# A nanobody against a DUF2007 domain-containing protein

The target is a DUF2007 domain-containing protein from Saprospirales.

Target sequence: MEMETIFISVSELKVMTAMHLLKEAGITAHHINKMDSAHANIFGEIQIIVHKEDEDKARVILQEAEII

Starting nanobody, numbered sequentially along the chain: DVQLVESGGGLVQPGGSLRLSCAASGRTSRIYIMGWFRQAPGKAREFVVAINWNGNTDDAVSLEGRFTISRDNAKNTVYLQINSLRPEDTAVYYCASSPIIGFDRTYYESIYDYWGQGTLVTVSS

Backbone model:
């Protein structure tokens, strides 16, 4: 099943807030410190990934909550 | 899929100004960040400026505020205003879009999944 990165931040607070919102909406989400080398900063970067079929719903949830 | 079409490039005199446009079409619901990059001959492509869905902007400090991005949501179009043009601004200017919500890494080319064909700006000597 294909995963899609929808959010990248160096802020643990933003990442955990976003993860909470996605979980409350029933969306399976993971946060990871690395992704493919084309997207990665060396250290301290956290990415949220979701299943591709959920990506649009997940983005709308974060947009409506004004997660930046 | 997203299509991006740049326009407004051309030949300009040093000290002049130019406004570039980037019209987006297709699956515009995936557009959360719009950015401008440029590539001078023989050089790597470099970040110029970006704007997110919330209206926040981020610009390259080295360009000294001469480049301003704005957005017209009704037309799915972003603009790049270039002021005080210098010969070193000669480059192909590319518009790009990203589906990434966060705004911490706008200068990373790798977050942008759709790119326009570019529009050439030439600043004469």
């Amino acid at each position: 099943m294909e995963m899609e990165t929808i959010f990248i931040s160096v802020s643990e607070l933003k990442v955990m807030t976003a993860m909470h919102l996605l979980k409350e909406a029933g969306i399976t989400a993971h946060h990871i410190n690395k992704m493919d080398s084309a997207h990665a900063n060396i250290f301290g970067e956290i990415q949220i990934i979701v299943h591709k079929e959920d990506e649009d719903k997940a983005r709308v949830i974060l947009q409506e909550a004004e997660i930046i | 899929d997203v299509q991006l079409v740049e326009s407004g490039g051309g030949l300009v005199q040093p000290g002049g100004s130019l406004r570039l446009s980037c019209a987006a079409s297709g699956r515009t619901s995936r557009i959360y960040i719009m950015g401008w990059f440029r590539q001078a001959p023989g050089k790597a492509r470099e970040f110029v400026v970006a704007i997110n869905w919330n209206g926040n902007t981020d610009d390259a400090v080295s360009l000294e505020g001469r480049f301003t991005i704005s957005r017209d949501n009704a037309k799915n179009t972003v603009y790049l205003q270039i002021n005080s043009l210098r010969p070193e601004d000669t480059a192909v200017y590319y518009c790009a879009s990203s589906p990434i919500i966060g705004f911490d890494r706008t200068y990373y080319e790798s977050i942008y999944d759709y790119w326009g064909q570019g529009t050439l700006v030439t600043v004469s000597s």

All structures and binding outcomes here are a model's predictions, not measurements from an assay.

## CDR1 and the target's helix

The first step is Tyr32→Gln in the nanobody's CDR1. The tyrosine lies against the target's Arg59 and Gln63, hydrogen-bonding to the latter. The mutation is predicted to boost binding, and this design becomes the incumbent, the best so far. Glutamine keeps the Arg59 contact and the hydrogen bond, while the binder's Ser29 gains a hydrogen bond to target Asp56 and its Ile101 reaches target Gln63. A slimmer side chain may let the loops settle closer.

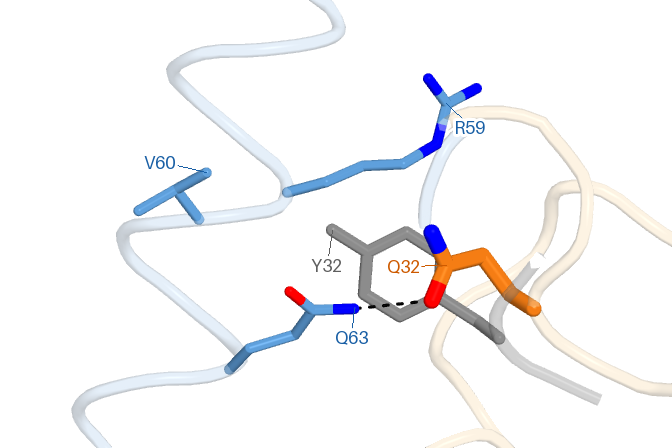
Tyr32→Gln near target Arg59 and Gln63, with the old side chain gray, the new one orange and target residues blue. Here and below, any dashes link polar atoms that lie close in one sampled model; the text counts only contacts that most of the models share.

## The CDR3 edge and CDR1 contacts

Next comes Gly102→Met + Arg105→Ile in CDR3. The glycine grazes the target's Ile6, Phe7 and Ile8, and the arginine rests on its Val10. The pair ranks worse. Methionine spreads over target Phe7, Ile8, Ser9, Lys14 and Ile68, while isoleucine only skims Val10 and Glu45. More contact need not mean a better fit, though either mutation could be responsible.

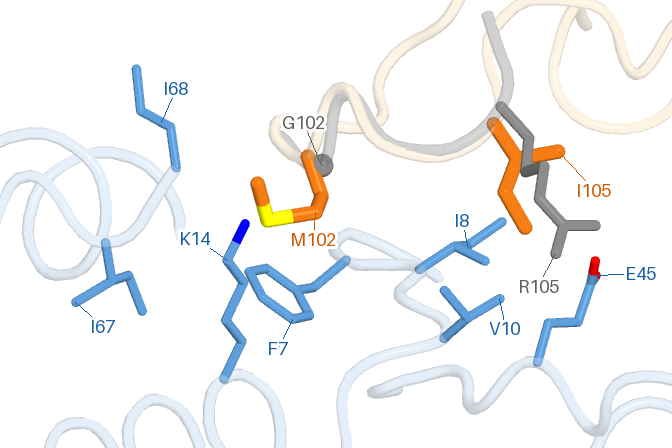
Gly102→Met + Arg105→Ile among target Phe7, Ile8, Val10, Lys14, Glu45 and Ile68.

Ser29→Thr + Gln32→Gly alters the residues that hydrogen-bond to the target's Asp56 and Gln63. This is computed to be strongly unfavorable, and the model cannot place the nanobody reliably. Glycine cannot replace the amide, and threonine's methyl may crowd the helix.

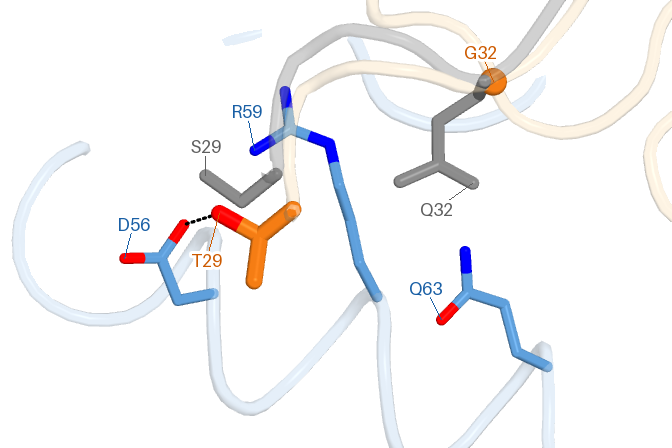
Ser29→Thr + Gln32→Gly beside target Asp56, Arg59 and Gln63.

In Ile101→Thr + Phe103→Leu, the isoleucine pairs its backbone with target Ile6 and nestles against Phe7, Arg59 and Gln63, whereas the phenylalanine just brushes Ile8. The variant underperforms badly in silico, with no dependable complex. A smaller, polar residue at the well-packed position 101 is the likelier cause, but it is not tested alone.

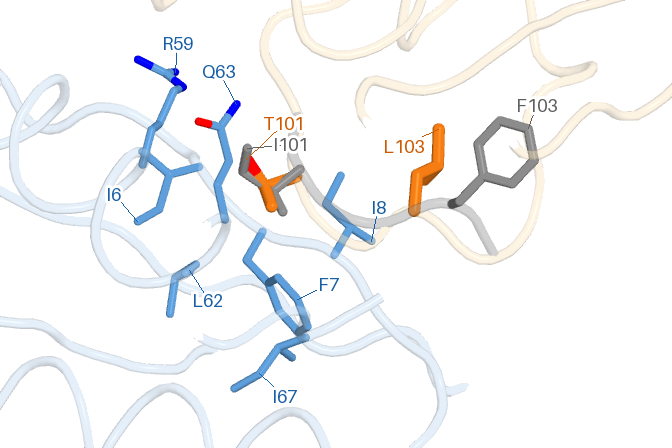
Ile101→Thr + Phe103→Leu with target Ile6, Phe7, Ile8, Arg59 and Gln63.

Asp104→Asn changes a residue that hydrogen-bonds to the target's Ser9 and Val10 backbone and forms a salt bridge with its Lys14. It is predicted to diminish binding sharply, leaving the docking uncertain. Asparagine has nearly the same shape, so the carboxylate's charge and hydrogen-bond acceptors probably matter.

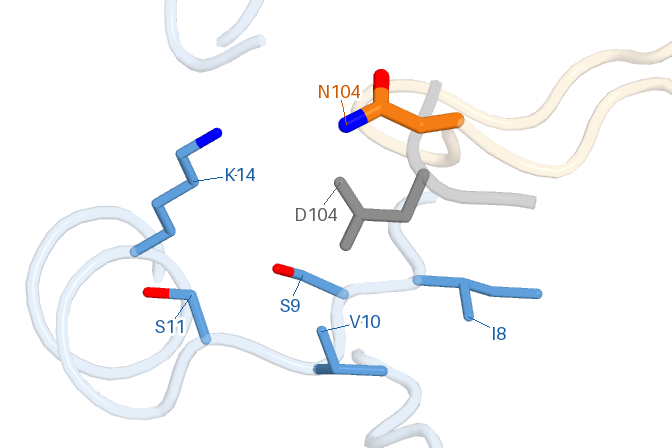
Asp104→Asn next to target Ser9, Val10 and Lys14.

Ser29→Arg + Arg105→Pro replaces the partners of target Asp56 and Val10, respectively. It ranks far worse and yields no trustworthy pose. Arginine may be too large for the serine's site, or proline may distort CDR3.

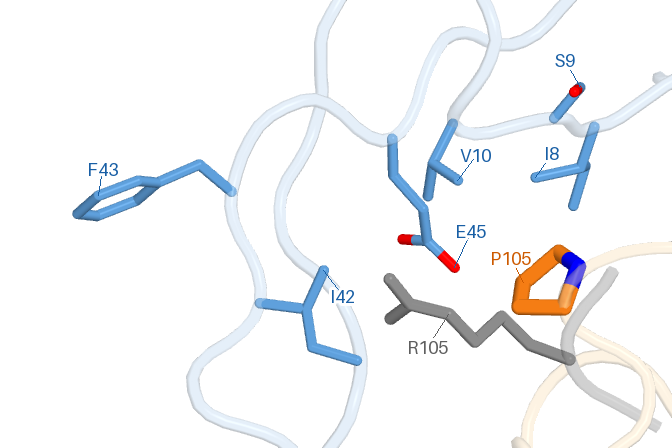
Arg105→Pro near target Val10, Ile42 and Glu45.

The following step, Ser29→Ala + Ile111→Pro, removes the hydroxyl bonded to target Asp56 and an isoleucine in faint contact with target Ile8. The result is computed to be highly unfavorable, with no convincing placement. Both the missing hydrogen bond and proline's backbone constraint are plausible causes.

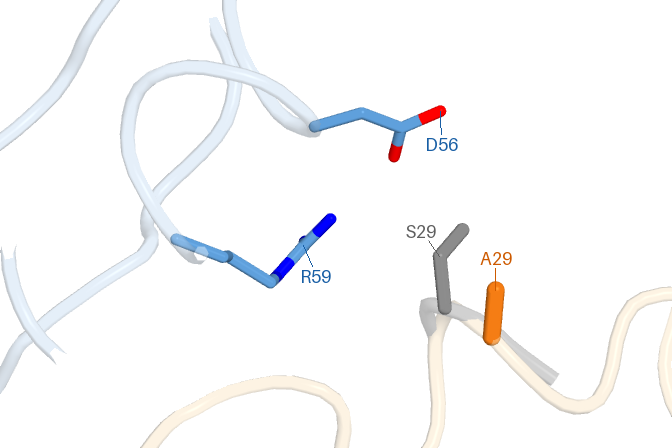
Ser29→Ala by target Asp56 and Arg59, with the variant laid onto the earlier design's pose.

Gly102→Val + Phe103→Val changes two residues that only skim the target's strand around Ile8. The pair outperforms the incumbent in silico and replaces it. Val102 sits against target Phe7 and Ile68 and forms a backbone hydrogen bond with Ile8, while Val103 still only grazes Ile8. The binder's Ser29 adds a backbone hydrogen bond to target Arg59. Valine favors an extended backbone, so the two together may help CDR3 pair with the strand.

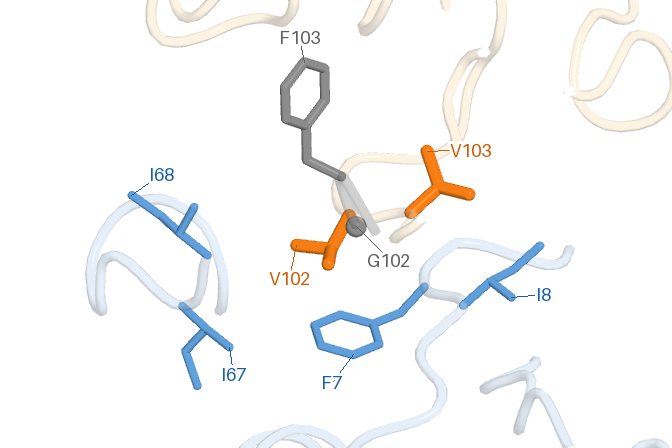
Gly102→Val + Phe103→Val beside target Phe7, Ile8 and Ile68.

## The rim and the polar contacts

Ile33→Ala + Asp113→Arg involves two residues without lasting target contact. The design ranks much worse, and its binding mode is unresolved. Contacts do not explain this; the residues may support the loops from within the nanobody.

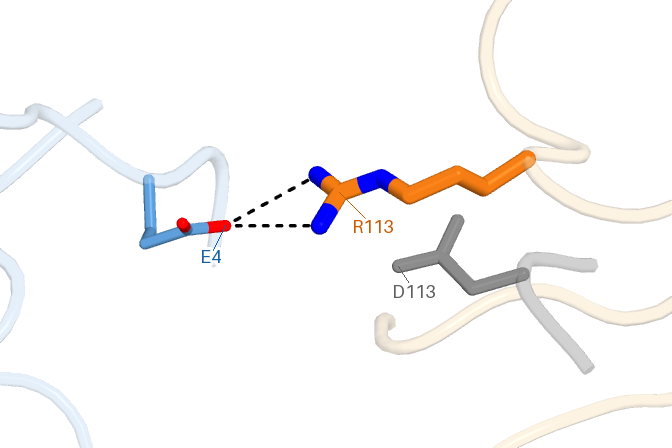
Asp113→Arg shown with target Glu4.

Gln32→Tyr + Arg105→Ala swaps out the glutamine that meets target Arg59 and Gln63, and an arginine now loosely touching target Val10, Ile42, Phe43 and Glu45. The combination is predicted to diminish binding. Tyrosine contacts Arg59 but misses the Gln63 hydrogen bond, alanine makes no persistent contact, and the binder's Ser29 loses both its hydrogen bonds. This echoes the first step and suggests that the ring displaces CDR1.

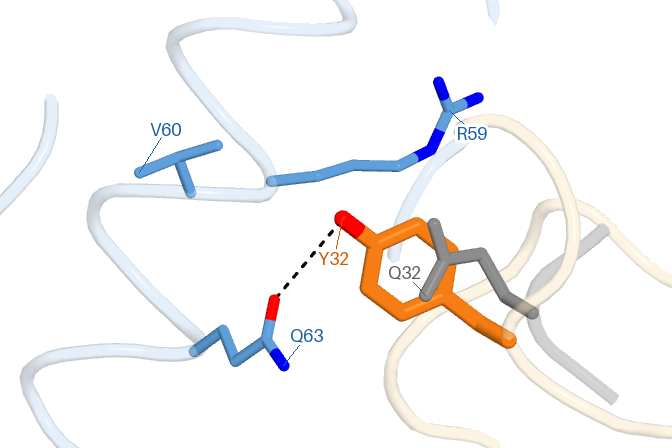
Gln32→Tyr against target Arg59 and Gln63.

In Arg27→Lys + Asp104→Asn, the arginine forms a salt bridge with target Asp56, and the aspartate hydrogen-bonds to target Ser9 and Val10. The variant underperforms severely in silico and cannot be docked with confidence. Asn104 alone was already costly, so little can be concluded about lysine.

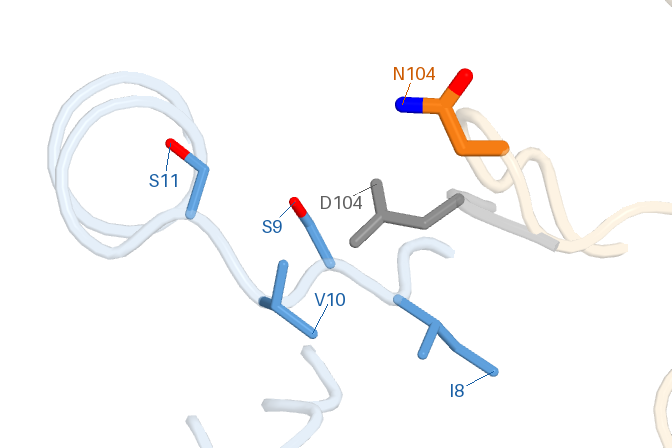
Asp104→Asn near target Ser9 and Val10, with the variant overlaid on the earlier design's pose.

Then comes Arg30→Ser + Val102→Tyr. The arginine bridges to the target's Glu4 and Glu55, despite lying near its positive Arg59, and the valine contacts target Phe7, Ile8 and Ile68. This is computed to be unfavorable. Tyrosine keeps those contacts, reaches target Ser9 and hydrogen-bonds to Lys14. However, Ser30 only brushes target Arg59, and the binder's Ser29 loses its hydrogen bonds. The losses in CDR1, including both of Arg30's salt bridges, may outweigh the gains.

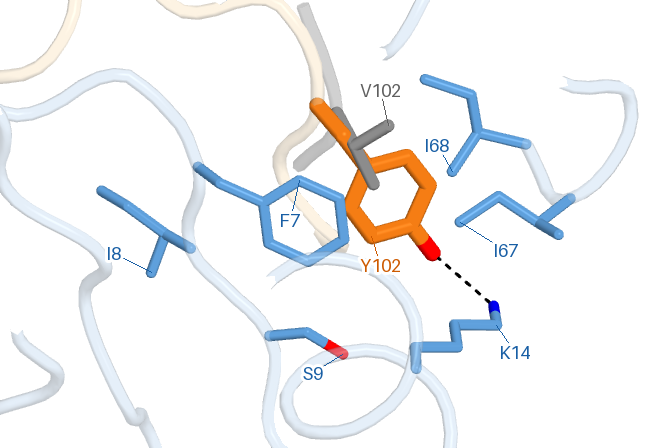
Val102→Tyr among target Phe7, Ser9, Lys14 and Ile68.

Trp53→Thr + Val103→Thr exchanges a CDR2 ring lying on target Gln63 and a valine at the fringe of target Ile8. It ranks far worse, with no reliable complex. Both mutations remove nonpolar surface, and their effects cannot be separated.

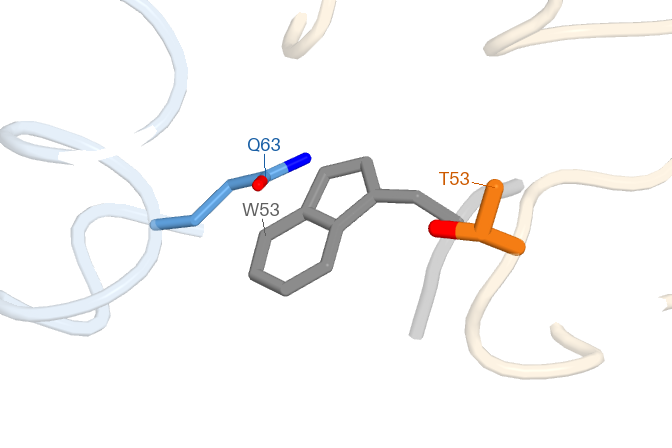
Trp53→Thr beside target Gln63.

Gln32→Glu puts a charge on the residue that leans on target Arg59 and hydrogen-bonds to Gln63. Binding is predicted to diminish greatly, and the pose becomes uncertain. Although Arg59 might seem to invite an acid, glutamate cannot donate a hydrogen bond, and the target surface is acidic overall.

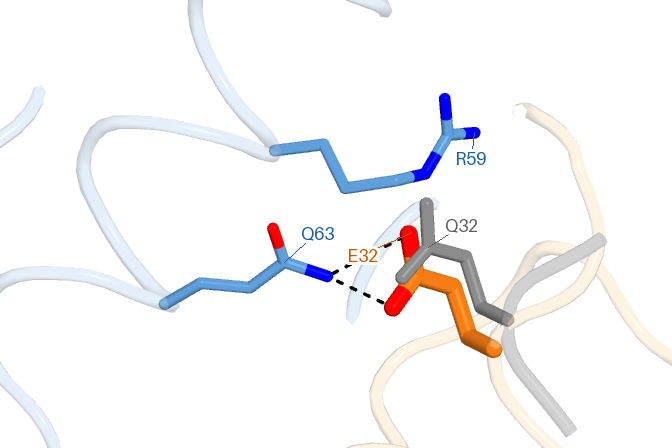
Gln32→Glu near target Arg59 and Gln63.

Ser29→Glu replaces the serine bonded to the target's Asp56 and, through the backbone, Arg59. The mutation is computed to be very unfavorable. Glutamate finds no stable partner, the binder's Arg30 loses its bridge to target Glu4, and CDR3 contacts shift. Repulsion from Asp56 probably pushes CDR1 away.

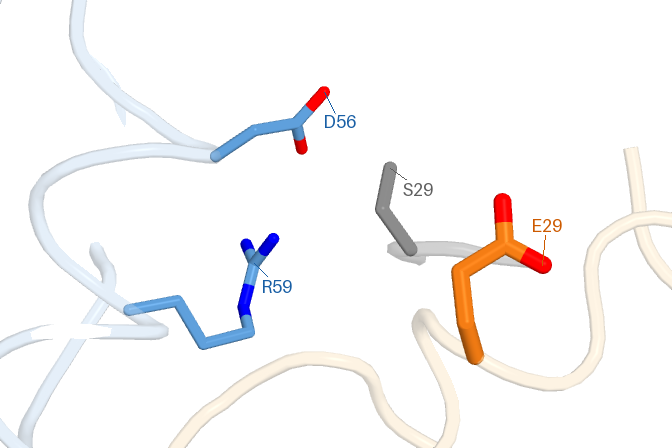
Ser29→Glu beside target Asp56 and Arg59.

## CDR3 along the target's strand

Ser29→Gly + Val102→Arg changes that same serine and the valine lying on target Phe7 and Ile68. The pair underperforms in silico. Glycine merely grazes target Arg59, while arginine contacts target Ile8 and forms a salt bridge with Glu45. That bridge apparently cannot offset the hydrogen bonds lost at binder positions 29, 102 and 104.

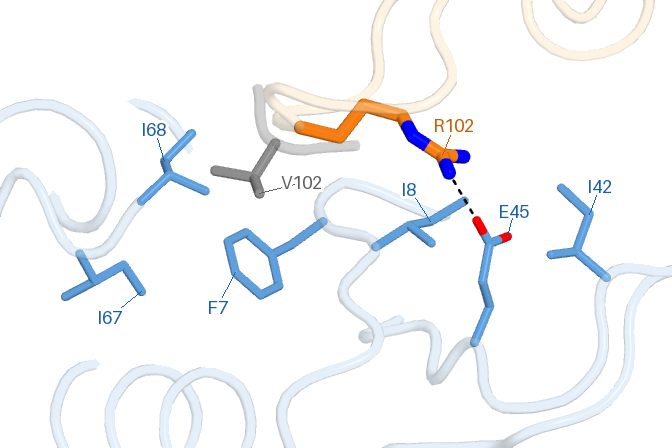
Val102→Arg with target Phe7, Ile8, Glu45 and Ile68.

Pro99→Arg alters a residue whose backbone hydrogen-bonds to target Arg59. It ranks much worse, and no credible pose emerges. Proline may hold the loop in shape, and arginine also brings a like charge toward Arg59.

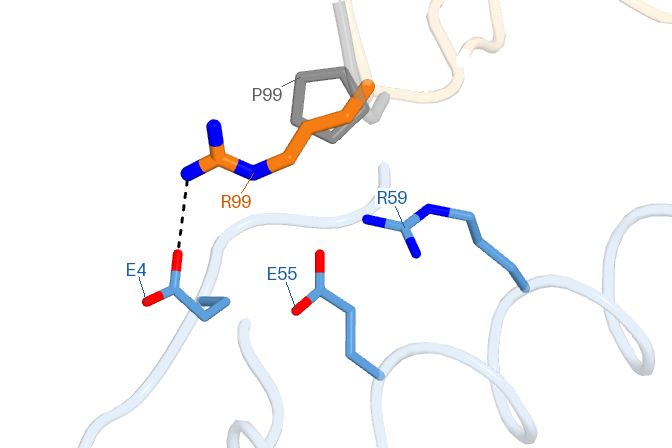
Pro99→Arg near target Glu4, Glu55 and Arg59.

In Arg105→Ala + Tyr112→Phe, the arginine lightly touches the target's loops around Val10 and Glu45, and the tyrosine has no regular target contact. The pair is predicted to boost binding and becomes the incumbent. Alanine rests against target Glu45, while Phe112 stays off the interface. CDR3 shifts: Ile101 and Val103 now pair with the backbone of target Ile8 in place of Val102, and Val103 takes over the contact with target Phe7. The binder's Trp53 also reaches target Ile68. The loop may seat better, but neither mutation earns sole credit, and Ala105 also appeared in an unfavorable pair.

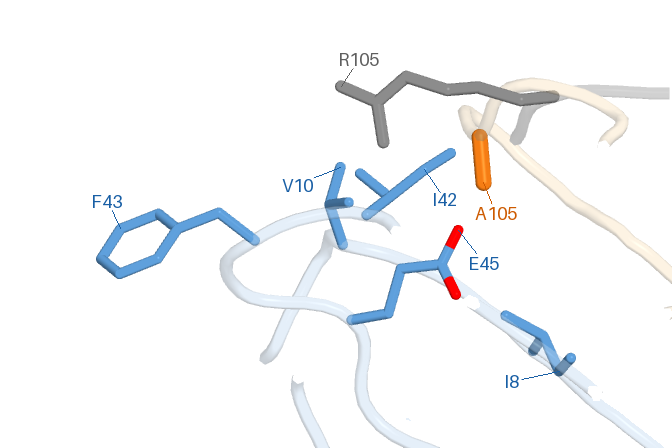
Arg105→Ala near target Val10, Ile42 and Glu45.

## The whole interface

The best design carries Tyr32→Gln + Gly102→Val + Phe103→Val + Arg105→Ala + Tyr112→Phe. It ranks far better than the start, and its interface is predicted with confidence.

Final sequence: DVQLVESGGGLVQPGGSLRLSCAASGRTSRIQIMGWFRQAPGKAREFVVAINWNGNTDDAVSLEGRFTISRDNAKNTVYLQINSLRPEDTAVYYCASSPIIVVDATYYESIFDYWGQGTLVTVSS

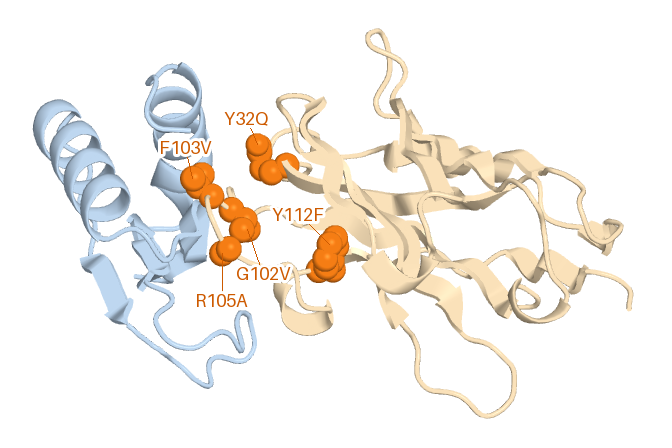
The final complex, with the target pale blue, the binder pale orange and side chains that differ from the start as orange spheres.

The predictions favor a CDR3 that pairs backbone to backbone with the target's strand at Ile6 and Ile8. Branched nonpolar residues suit binder positions 100 to 103, covering the patch around target Phe7 and Ile68. Pro99 leads into this stretch and Asp104 follows it, facing target Lys14. Position 105 can be small, while Tyr108 lies on target Asn41 and Ile42.

Along the target's helix, the predictions favor binder arginines at 27 and 30 for the acidic Asp56, Glu55 and Glu4, a small hydroxyl at 29 for Asp56, and a neutral amide at 32 for Gln63, with Trp53 alongside.

Single mutations argue against an acid at binder position 29 or 32, a ring at 32, arginine at 99 and neutralizing Asp104. Paired mutations suggest, less firmly, avoiding long or bulky side chains at 102, threonine at 53, 101 or 103, and new prolines in CDR3.